# Varying a minibinder against UDP-N-acetylmuramate--alanine ligase

The target was UDP-N-acetylmuramate--alanine ligase from Pseudomonadota.

Target sequence: IEEEIREYLALFHGDTQPGILRRLRETALDWMGQLTQFNPYLTGAVLNGTAGVHSDIHLQVFCDNPKEVAIHLLNAGIQYDVSETRHFAGRGAVETLSFIVRDGDGNAVGLHVALYDTNDLRGAVRADARGRQARANAASVRALLDVG

Starting binder sequence: SEIEYAPDVSPALWAVIERRVREAIELAARGDPLGSFPVDLEGRRYRLHYAVIPEAVEIYIFRDHRIVLLARRRLN

Predicted complex (target, then binder):
């Protein structure tokens, strides 16, 4: 399905999809830097390469006191929405903070920060049976940008 | 110029969105090009998000964990 999405985006948007993906990854990396104290990881379409013009950035953070993330955003003047999303391991719901950020061209992008505790981190960083990881830390995102 | 609305934006929201577009322009001129407003309409409360970008003022809502464009007014 991801391959079909990439093929569709290439046909519909032409040569601009790789540029859109790069810009979203750069925006994600910038915000991961702002959230570095909370162990941020990138996931979703921006990580796996299926993102297009309307794709949102999905981050997961792992910290012992999730209220500190909310306080950090409020201190930065950010007005976020709160929702619940499914835990990546199927263990119920996690709180997610959602807000608008600007990409490198000044365009609005939706950013979602799912709040996990540090006990979730060990399971989150395990590779699957094929050696793939469902989420990437900042160093891994940087490596993706350096290839392209 | 006129505001373009997404197909699913009900007429009950048109006046609210028009006001928020005007307010977003004023806030951006004072250094706040991103922000949001609560809205109470028909017994429901939601949050509209605005962005003032080089080409336009845009109004968004978060729906189903995705940003959704509700309205756009061109600036050029």
């Amino acid at each position: 399905i991801e391959e079909e999405i990439r093929e569709y985006l290439a046909l519909f948007h032409g040569d601009t999809q790789p540029g859109i993906l790069r810009r979203l990854r750069e925006t994600a990396l910038d915000w991961m830097g702002q959230l570095t104290q909370f162990n941020p990881y990138l996931t979703g379409a921006v990580l796996n390469g299926t993102a297009g013009v309307h794709s949102d950035i999905h981050l997961q953070v792992f910290c012992d006191n999730p209220k500190e993330v909310a306080i950090h955003l409020l201190n930065a003047g950010i007005q976020y929405d709160v929702s619940e999303t499914r835990h990546f391991a199927g263990r119920g719901a996690v709180e997610t903070l959602s807000f608008i950020v600007r990409d490198g061209d000044g365009n609005a992008v939706g950013l979602h920060v799912a709040l996990y505790d540090t006990n979730d981190l060990r399971g989150a960083v395990r590779a699957d049976a094929r050696g793939r990881q469902a989420r990437a830390n900042a160093a891994s995102v940087r490596a993706l940008l350096d290839v392209g | 110029s006129e505001i373009e609305y997404a197909p699913d934006v009900s007429p009950a929201l048109w006046a609210v969105i028009e006001r928020r577009v005007r307010e977003a322009i004023e806030l951006a001129a004072r250094g706040d090009p991103l922000g949001s407003f609560p809205v109470d309409l028909e017994g429901r409360r939601y949050r509209l998000h605005y962005a003032v970008i080089p080409e336009a003022v845009e109004i968004y809502i978060f729906r189903d964990h995705r940003i959704v464009l509700l309205a756009r007014r061109r600036l050029n």

All structures and outcomes here are computed predictions, with no binding measurements behind them.

## 1. Mutant I67L

With the starting design as the reference, I67L ranked far worse. Ile67, on the binder's fourth strand, had rested against the target's Asp56, Ile100 and Gly110, with its backbone hydrogen-bonded to Asp56. The mutant could not be placed reliably on the target. Leucine has the same volume as isoleucine but branches farther from the backbone, so this spot may depend on isoleucine's shape or its greater preference for strands.

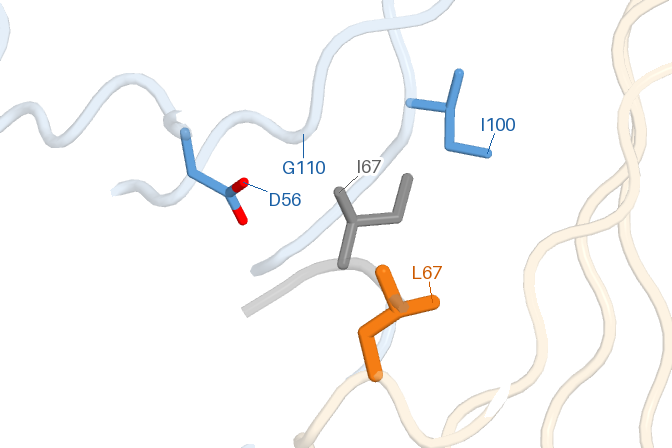
I67L laid onto the reference pose, with the old side chain in gray, the new one in orange and target residues Asp56, Ile100 and Gly110 in blue. Only one of the repeated predictions is pictured each time, with dashes for its possible hydrogen bonds; the text goes by what most predictions agree on, which may be fewer bonds.

## 2. Mutant F62L

Predicted affinity decreased with F62L. From the binder's third strand, Phe62 had covered the target's Asp81, Ser98, Phe99, Ile100, Gly110 and His112, whereas leucine reached only Asp81 and Ser98. The binder shifted, and its Ile67 stopped packing against target Asp56. New contacts from binder Ser36 to the backbone of target Gln79, and from binder His49 to target Tyr80, apparently could not make up for losing a broad, flat ring.

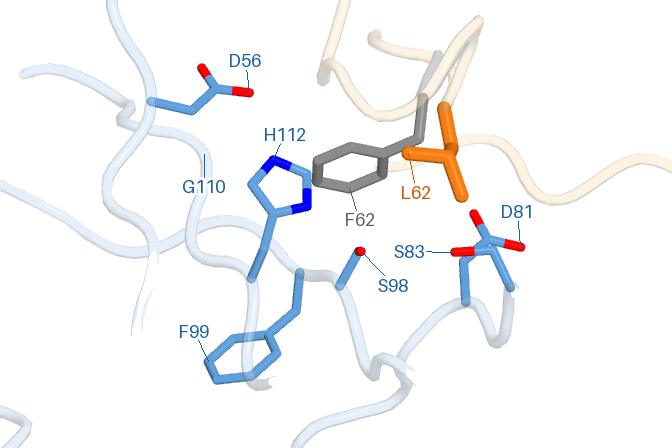
F62L among target residues including Asp81, Ser98, Phe99 and His112.

## 3. Mutant E55L

The E55L mutant underperformed the reference in silico by a wide margin. Glu55 sat in a binder loop without a lasting target contact, yet leucine there left the binding mode uncertain. The contacts do not explain this, although trading a charged loop residue for a greasy one could have affected the binder's own structure.

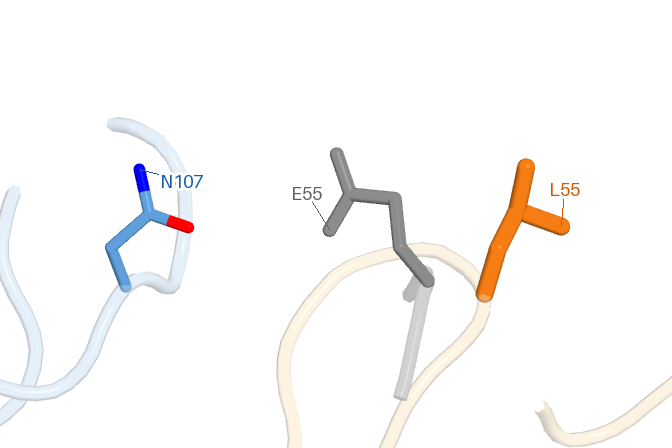
E55L overlaid on the reference pose, with target Asn107.

## 4. Mutant Y60F

Y60F was predicted to bind much more weakly. Tyr60, on the binder's third strand, had lain against the target's Ile100 and Ala108. Phenylalanine kept the ring and removed only the hydroxyl, but no convincing complex emerged. That hydroxyl had no identified hydrogen bond to the target, so its apparent importance is not obvious from the contacts.

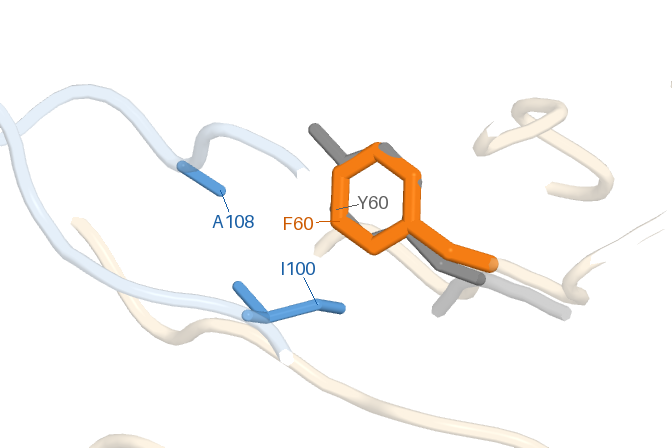
Y60F beside target Ile100 and Ala108.

## 5. Mutant F62H

The modelled interface deteriorated with F62H. Like leucine, histidine retained only the target's Asp81 and Ser98 from the patch that phenylalanine had covered. Binder His65 also lost its backbone hydrogen bond to target His112, and binder Ile67 its packing against target Asp56. A smaller, more polar ring probably filled the site less well, suggesting that aromatic character alone was insufficient.

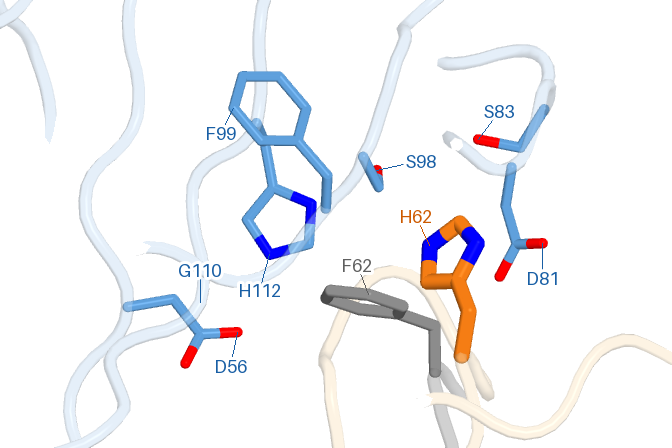
F62H with target residues including Asp56, Asp81, Ser98 and His112.

## 6. Mutant F62R

With F62R, predicted affinity decreased sharply. Where the binder's phenylalanine had spread across the target's strands, arginine yielded no dependable arrangement. The target's Asp81 might seem an inviting partner for a positive charge, but the same patch included Phe99, Ile100 and Gly110. A long, charged side chain was probably a poor cover for that less polar surface.

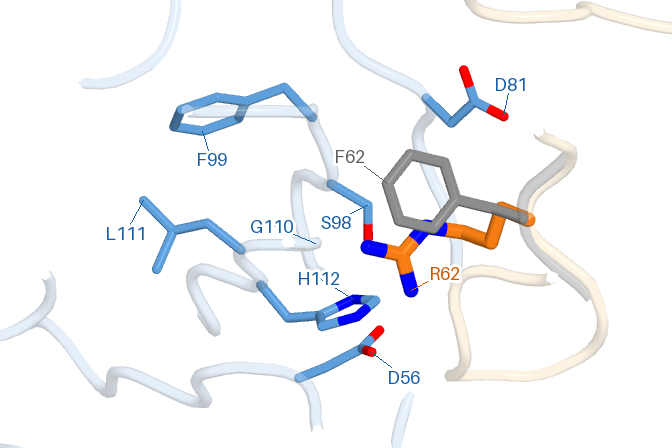
F62R superimposed on the reference pose, with target residues including Asp81, Phe99 and Gly110.

## 7. Mutant A51R

A51R ranked far worse than the reference. Ala51, on the binder's second strand, had only grazed target Ala108, and the arginine mutant found no well-defined place on the target. A light contact does not necessarily mean spare room: the alanine may have occupied a gap too narrow for a large, charged side chain.

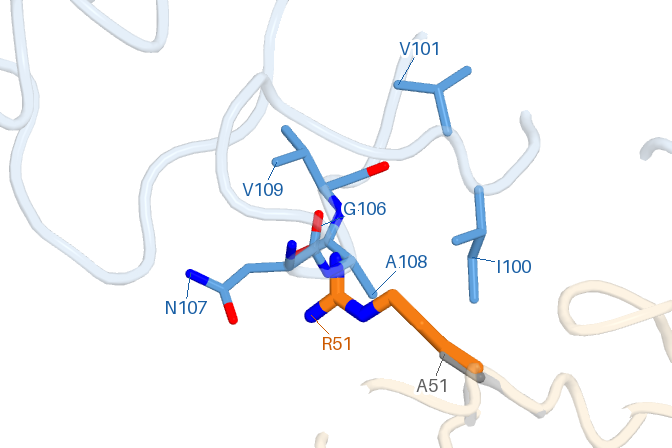
A51R laid onto the reference pose, with target residues including Ile100, Val101 and Ala108.

## 8. Mutant V52M

Much weaker binding was predicted for V52M. The backbone of Val52, on the binder's second strand, had formed a hydrogen bond with target Arg102, and with methionine the docking became unreliable. Methionine offers the same backbone groups, so the effect was probably indirect. Valine favors an extended strand and may have held the backbone in position for that bond.

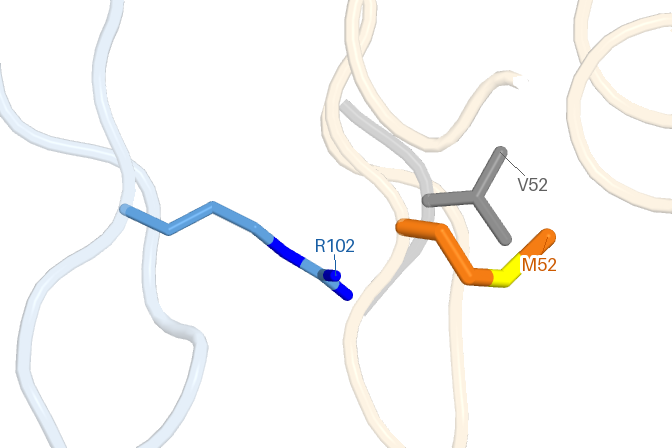
V52M overlaid on the reference pose, with target Arg102.

## 9. Mutant R47H

R47H greatly underperformed in silico, leaving the starting design as the reference. Arg47, on the binder's second strand, had leaned against target Asp81, while the histidine mutant gave no trustworthy complex. Histidine is shorter and mostly neutral, so it may have lacked the reach and positive charge that suit an acidic neighbor.

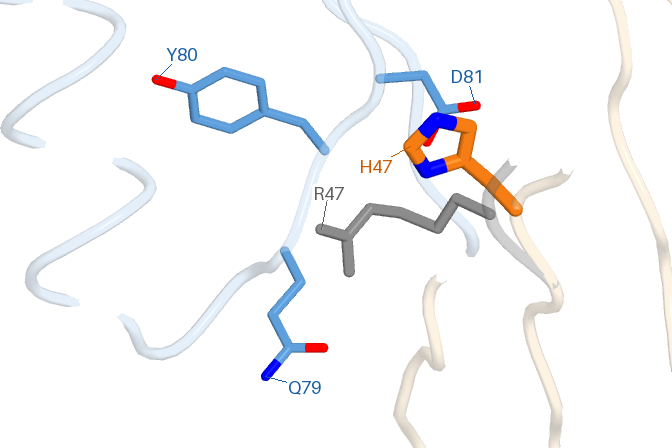
R47H on the reference pose, with target Gln79, Tyr80 and Asp81.

## 10. Mutant D32R

Predicted affinity increased with D32R, and this mutant became the reference. Neither aspartate nor arginine at this binder loop position made a persistent target contact. Elsewhere, binder Phe62 ceased to pack against target Ile100, which hardly accounts for a gain. Reversing the charge may have suited the loop or the net acidic target, but the contacts leave the cause open.

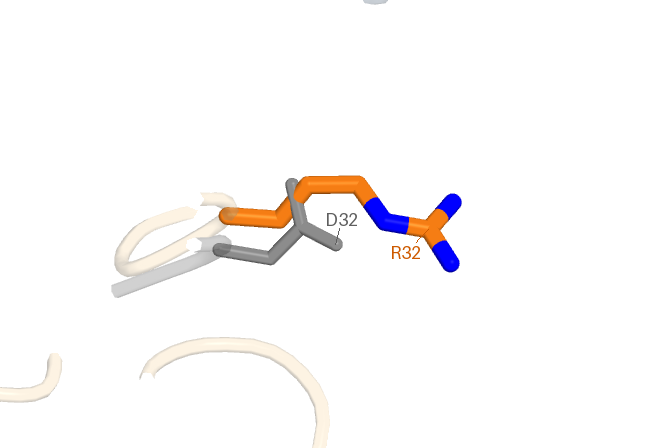
D32R on the binder, with no target residue near enough to be drawn.

## 11. Mutant I67L with Arg32

Added to the reference carrying D32R, I67L ranked far worse. The binder's Ile67 had still been touching target Asp56, Ile100 and Gly110, and leucine again left the complex poorly defined. The loop substitution evidently did not relax the preference for isoleucine on the fourth strand.

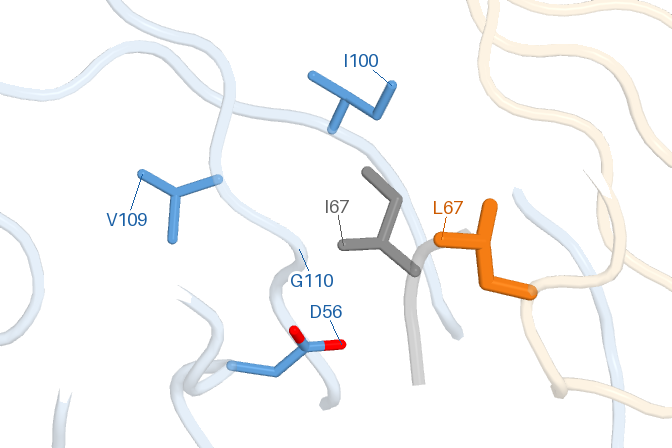
I67L laid onto the reference pose, with target Asp56, Ile100, Val109 and Gly110.

## 12. Mutant L34F

The L34F mutant was predicted to bind far more weakly. Leu34, on the binder's first strand, had nestled along the target's Ile100, Val101 and Arg102. With phenylalanine, the binder's position could not be established with confidence. Both side chains are hydrophobic, so the likelier problem was fit, with a rigid ring unable to follow the same contour as leucine.

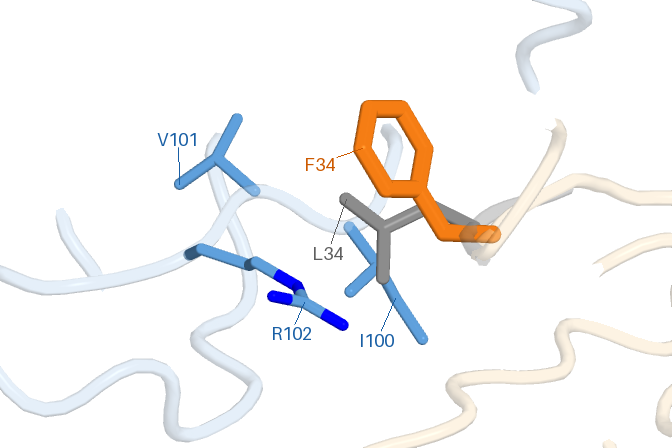
L34F superimposed on the reference pose, with target Ile100, Val101 and Arg102.

## 13. Mutant Y60F with Arg32

In the D32R background, Y60F caused a large decrease in predicted affinity. The reference had held binder Tyr60 against target Ile100 and Ala108, but the mutant had no reliable placement. The repeated result strengthened the case that the hydroxyl mattered, perhaps by helping to orient the ring or by keeping its edge compatible with water.

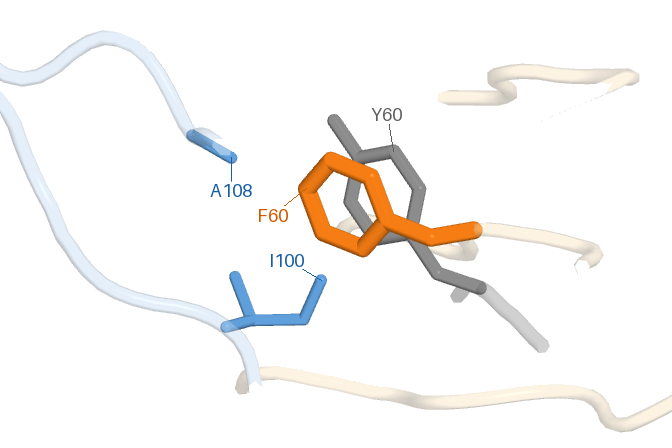
Y60F next to target Ile100 and Ala108.

## 14. Mutant L34M

The modelled interface deteriorated markedly with L34M. Methionine kept leucine's contact with target Ile100 but exchanged the target's Val101 and Arg102 for Gln79 and Phe99. The binder moved, with its Phe62 regaining target Ile100 and its His49 no longer packing against target Asp81. Together with L34F, this suggested that leucine's compact, forked shape helped set the binder's alignment on the target.

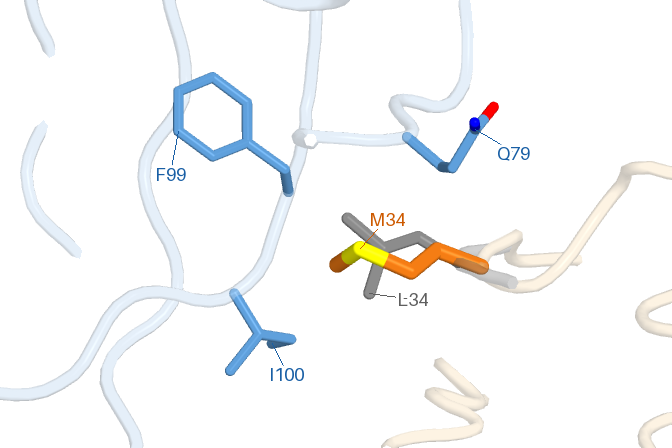
L34M with the old binder laid onto the new pose, showing target Gln79, Phe99 and Ile100.

## 15. Mutant F62M

F62M underperformed the reference in silico. Methionine preserved packing against the target's Asp81, Ser98 and Phe99 but gave up Gly110 and His112. Meanwhile, binder Ile67 traded its packing against target Asp56 for target Val109. A flexible hydrophobic chain seemed able to replace only part of the surface that the phenyl ring had supplied.

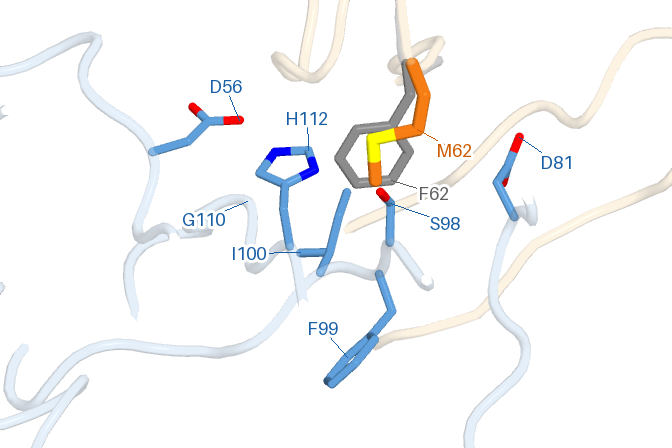
F62M among target residues including Asp81, Ser98, Phe99, Gly110 and His112.

## 16. Mutant F62Y

Predicted affinity decreased steeply with F62Y. The binder's Phe62 had been surrounded by target Asp81, Ser98, Phe99, Gly110 and His112, and adding a hydroxyl left no credible docked structure. The extra group may have been crowded, or buried without a hydrogen-bonding partner. The preference was the reverse of that at binder position 60, where removing a hydroxyl had been costly.

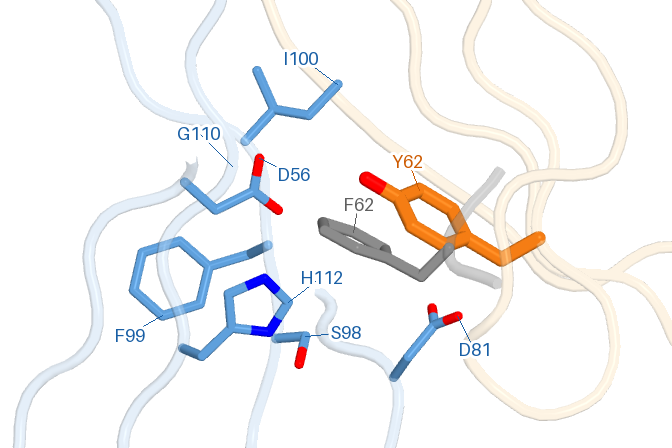
F62Y overlaid on the reference pose, with target residues including Ser98, Phe99, Gly110 and His112.

## 17. Mutant I53S

The I53S mutant was predicted to bind more tightly and became the reference, with D32R retained. On the binder's second strand, Ile53 had only brushed the target's Arg102, Gly106 and Asn107, and serine kept just a glancing contact with Arg102. No new interaction explained the gain. Possibly a small polar residue suited this polar rim better than a hydrophobic one that the target scarcely covered.

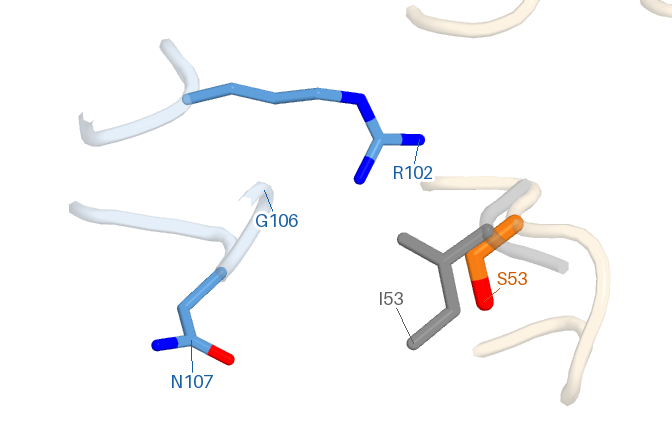
I53S with target Arg102, Gly106 and Asn107.

## 18. Mutant I67L with Arg32 and Ser53

Against the reference carrying D32R and I53S, I67L underperformed heavily in silico. Isoleucine had maintained its backbone hydrogen bond to target Asp56 and its packing against the target's Asp56, Ile100 and Gly110, while leucine once more left the binding mode unresolved. The same outcome in three backgrounds pointed to a local requirement for isoleucine's geometry.

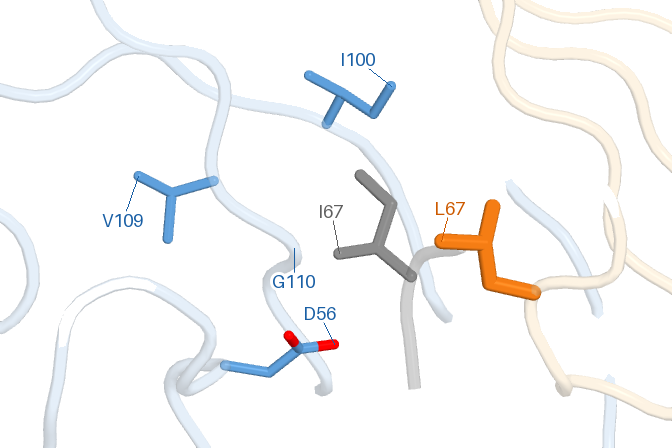
I67L on the reference pose, beside target Asp56, Ile100, Val109 and Gly110.

## 19. Mutant R47I

R47I ranked far worse and was not kept. Isoleucine still touched target Asp81, as arginine had, while a hydrogen bond from binder Ser36 moved from the backbone of target Gln79 to its side chain. Such modest changes do little to explain so large a drop. Taken with R47H, the result suggested that arginine's charge or length mattered more than simply making contact.

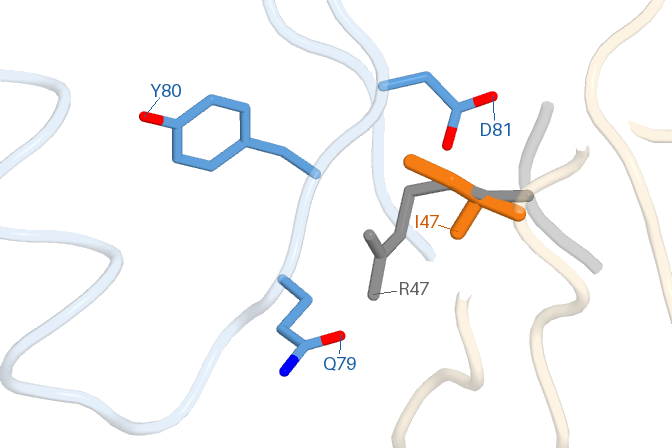
R47I with target Gln79, Tyr80 and Asp81.

## The design carried forward

The best design combined D32R and I53S. It ranked far better than the start, and its interface was predicted with confidence.

Final binder sequence: SEIEYAPDVSPALWAVIERRVREAIELAARGRPLGSFPVDLEGRRYRLHYAVSPEAVEIYIFRDHRIVLLARRRLN

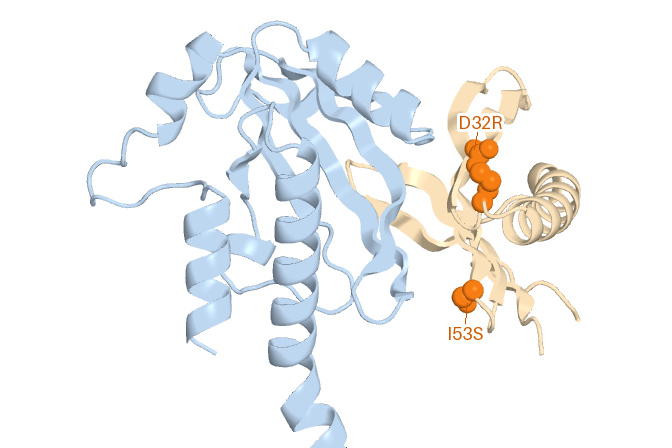
The whole final complex, with the target in pale blue, the binder in pale orange and the side chains changed by D32R and I53S as orange spheres.

## What this target wants from a binder

The predictions favored a binder whose strands laid closely fitted hydrophobic side chains over the target's strands around Ile100. On the binder, that meant leucine at 34 along target Ile100 to Arg102, tyrosine at 60 against target Ile100 and Ala108, phenylalanine at 62 over the target patch including Ser98, Phe99 and Gly110, and isoleucine at 67 against target Asp56, Ile100 and Gly110.

Polar contacts framed this core. Binder Arg47 and His49 met target Asp81, with arginine preferred over both shorter, largely uncharged replacements at 47. The backbones of binder Ser36, Val52, His65 and Ile67 formed hydrogen bonds with target Gln79, Arg102, His112 and Asp56, respectively. The binder's Ser36, His49 and His65 were never varied, so their side-chain needs remained untested.

The predictions argued against even conservative swaps in the binder's core, including removing the hydroxyl at 60, adding one at 62 or moving the branch at 67. They also disfavored arginine at 51, methionine at 52 and leucine in place of the loop glutamate at 55. What they favored was an intact core with polar changes where the binder made little or no contact: arginine at 32 and serine at 53.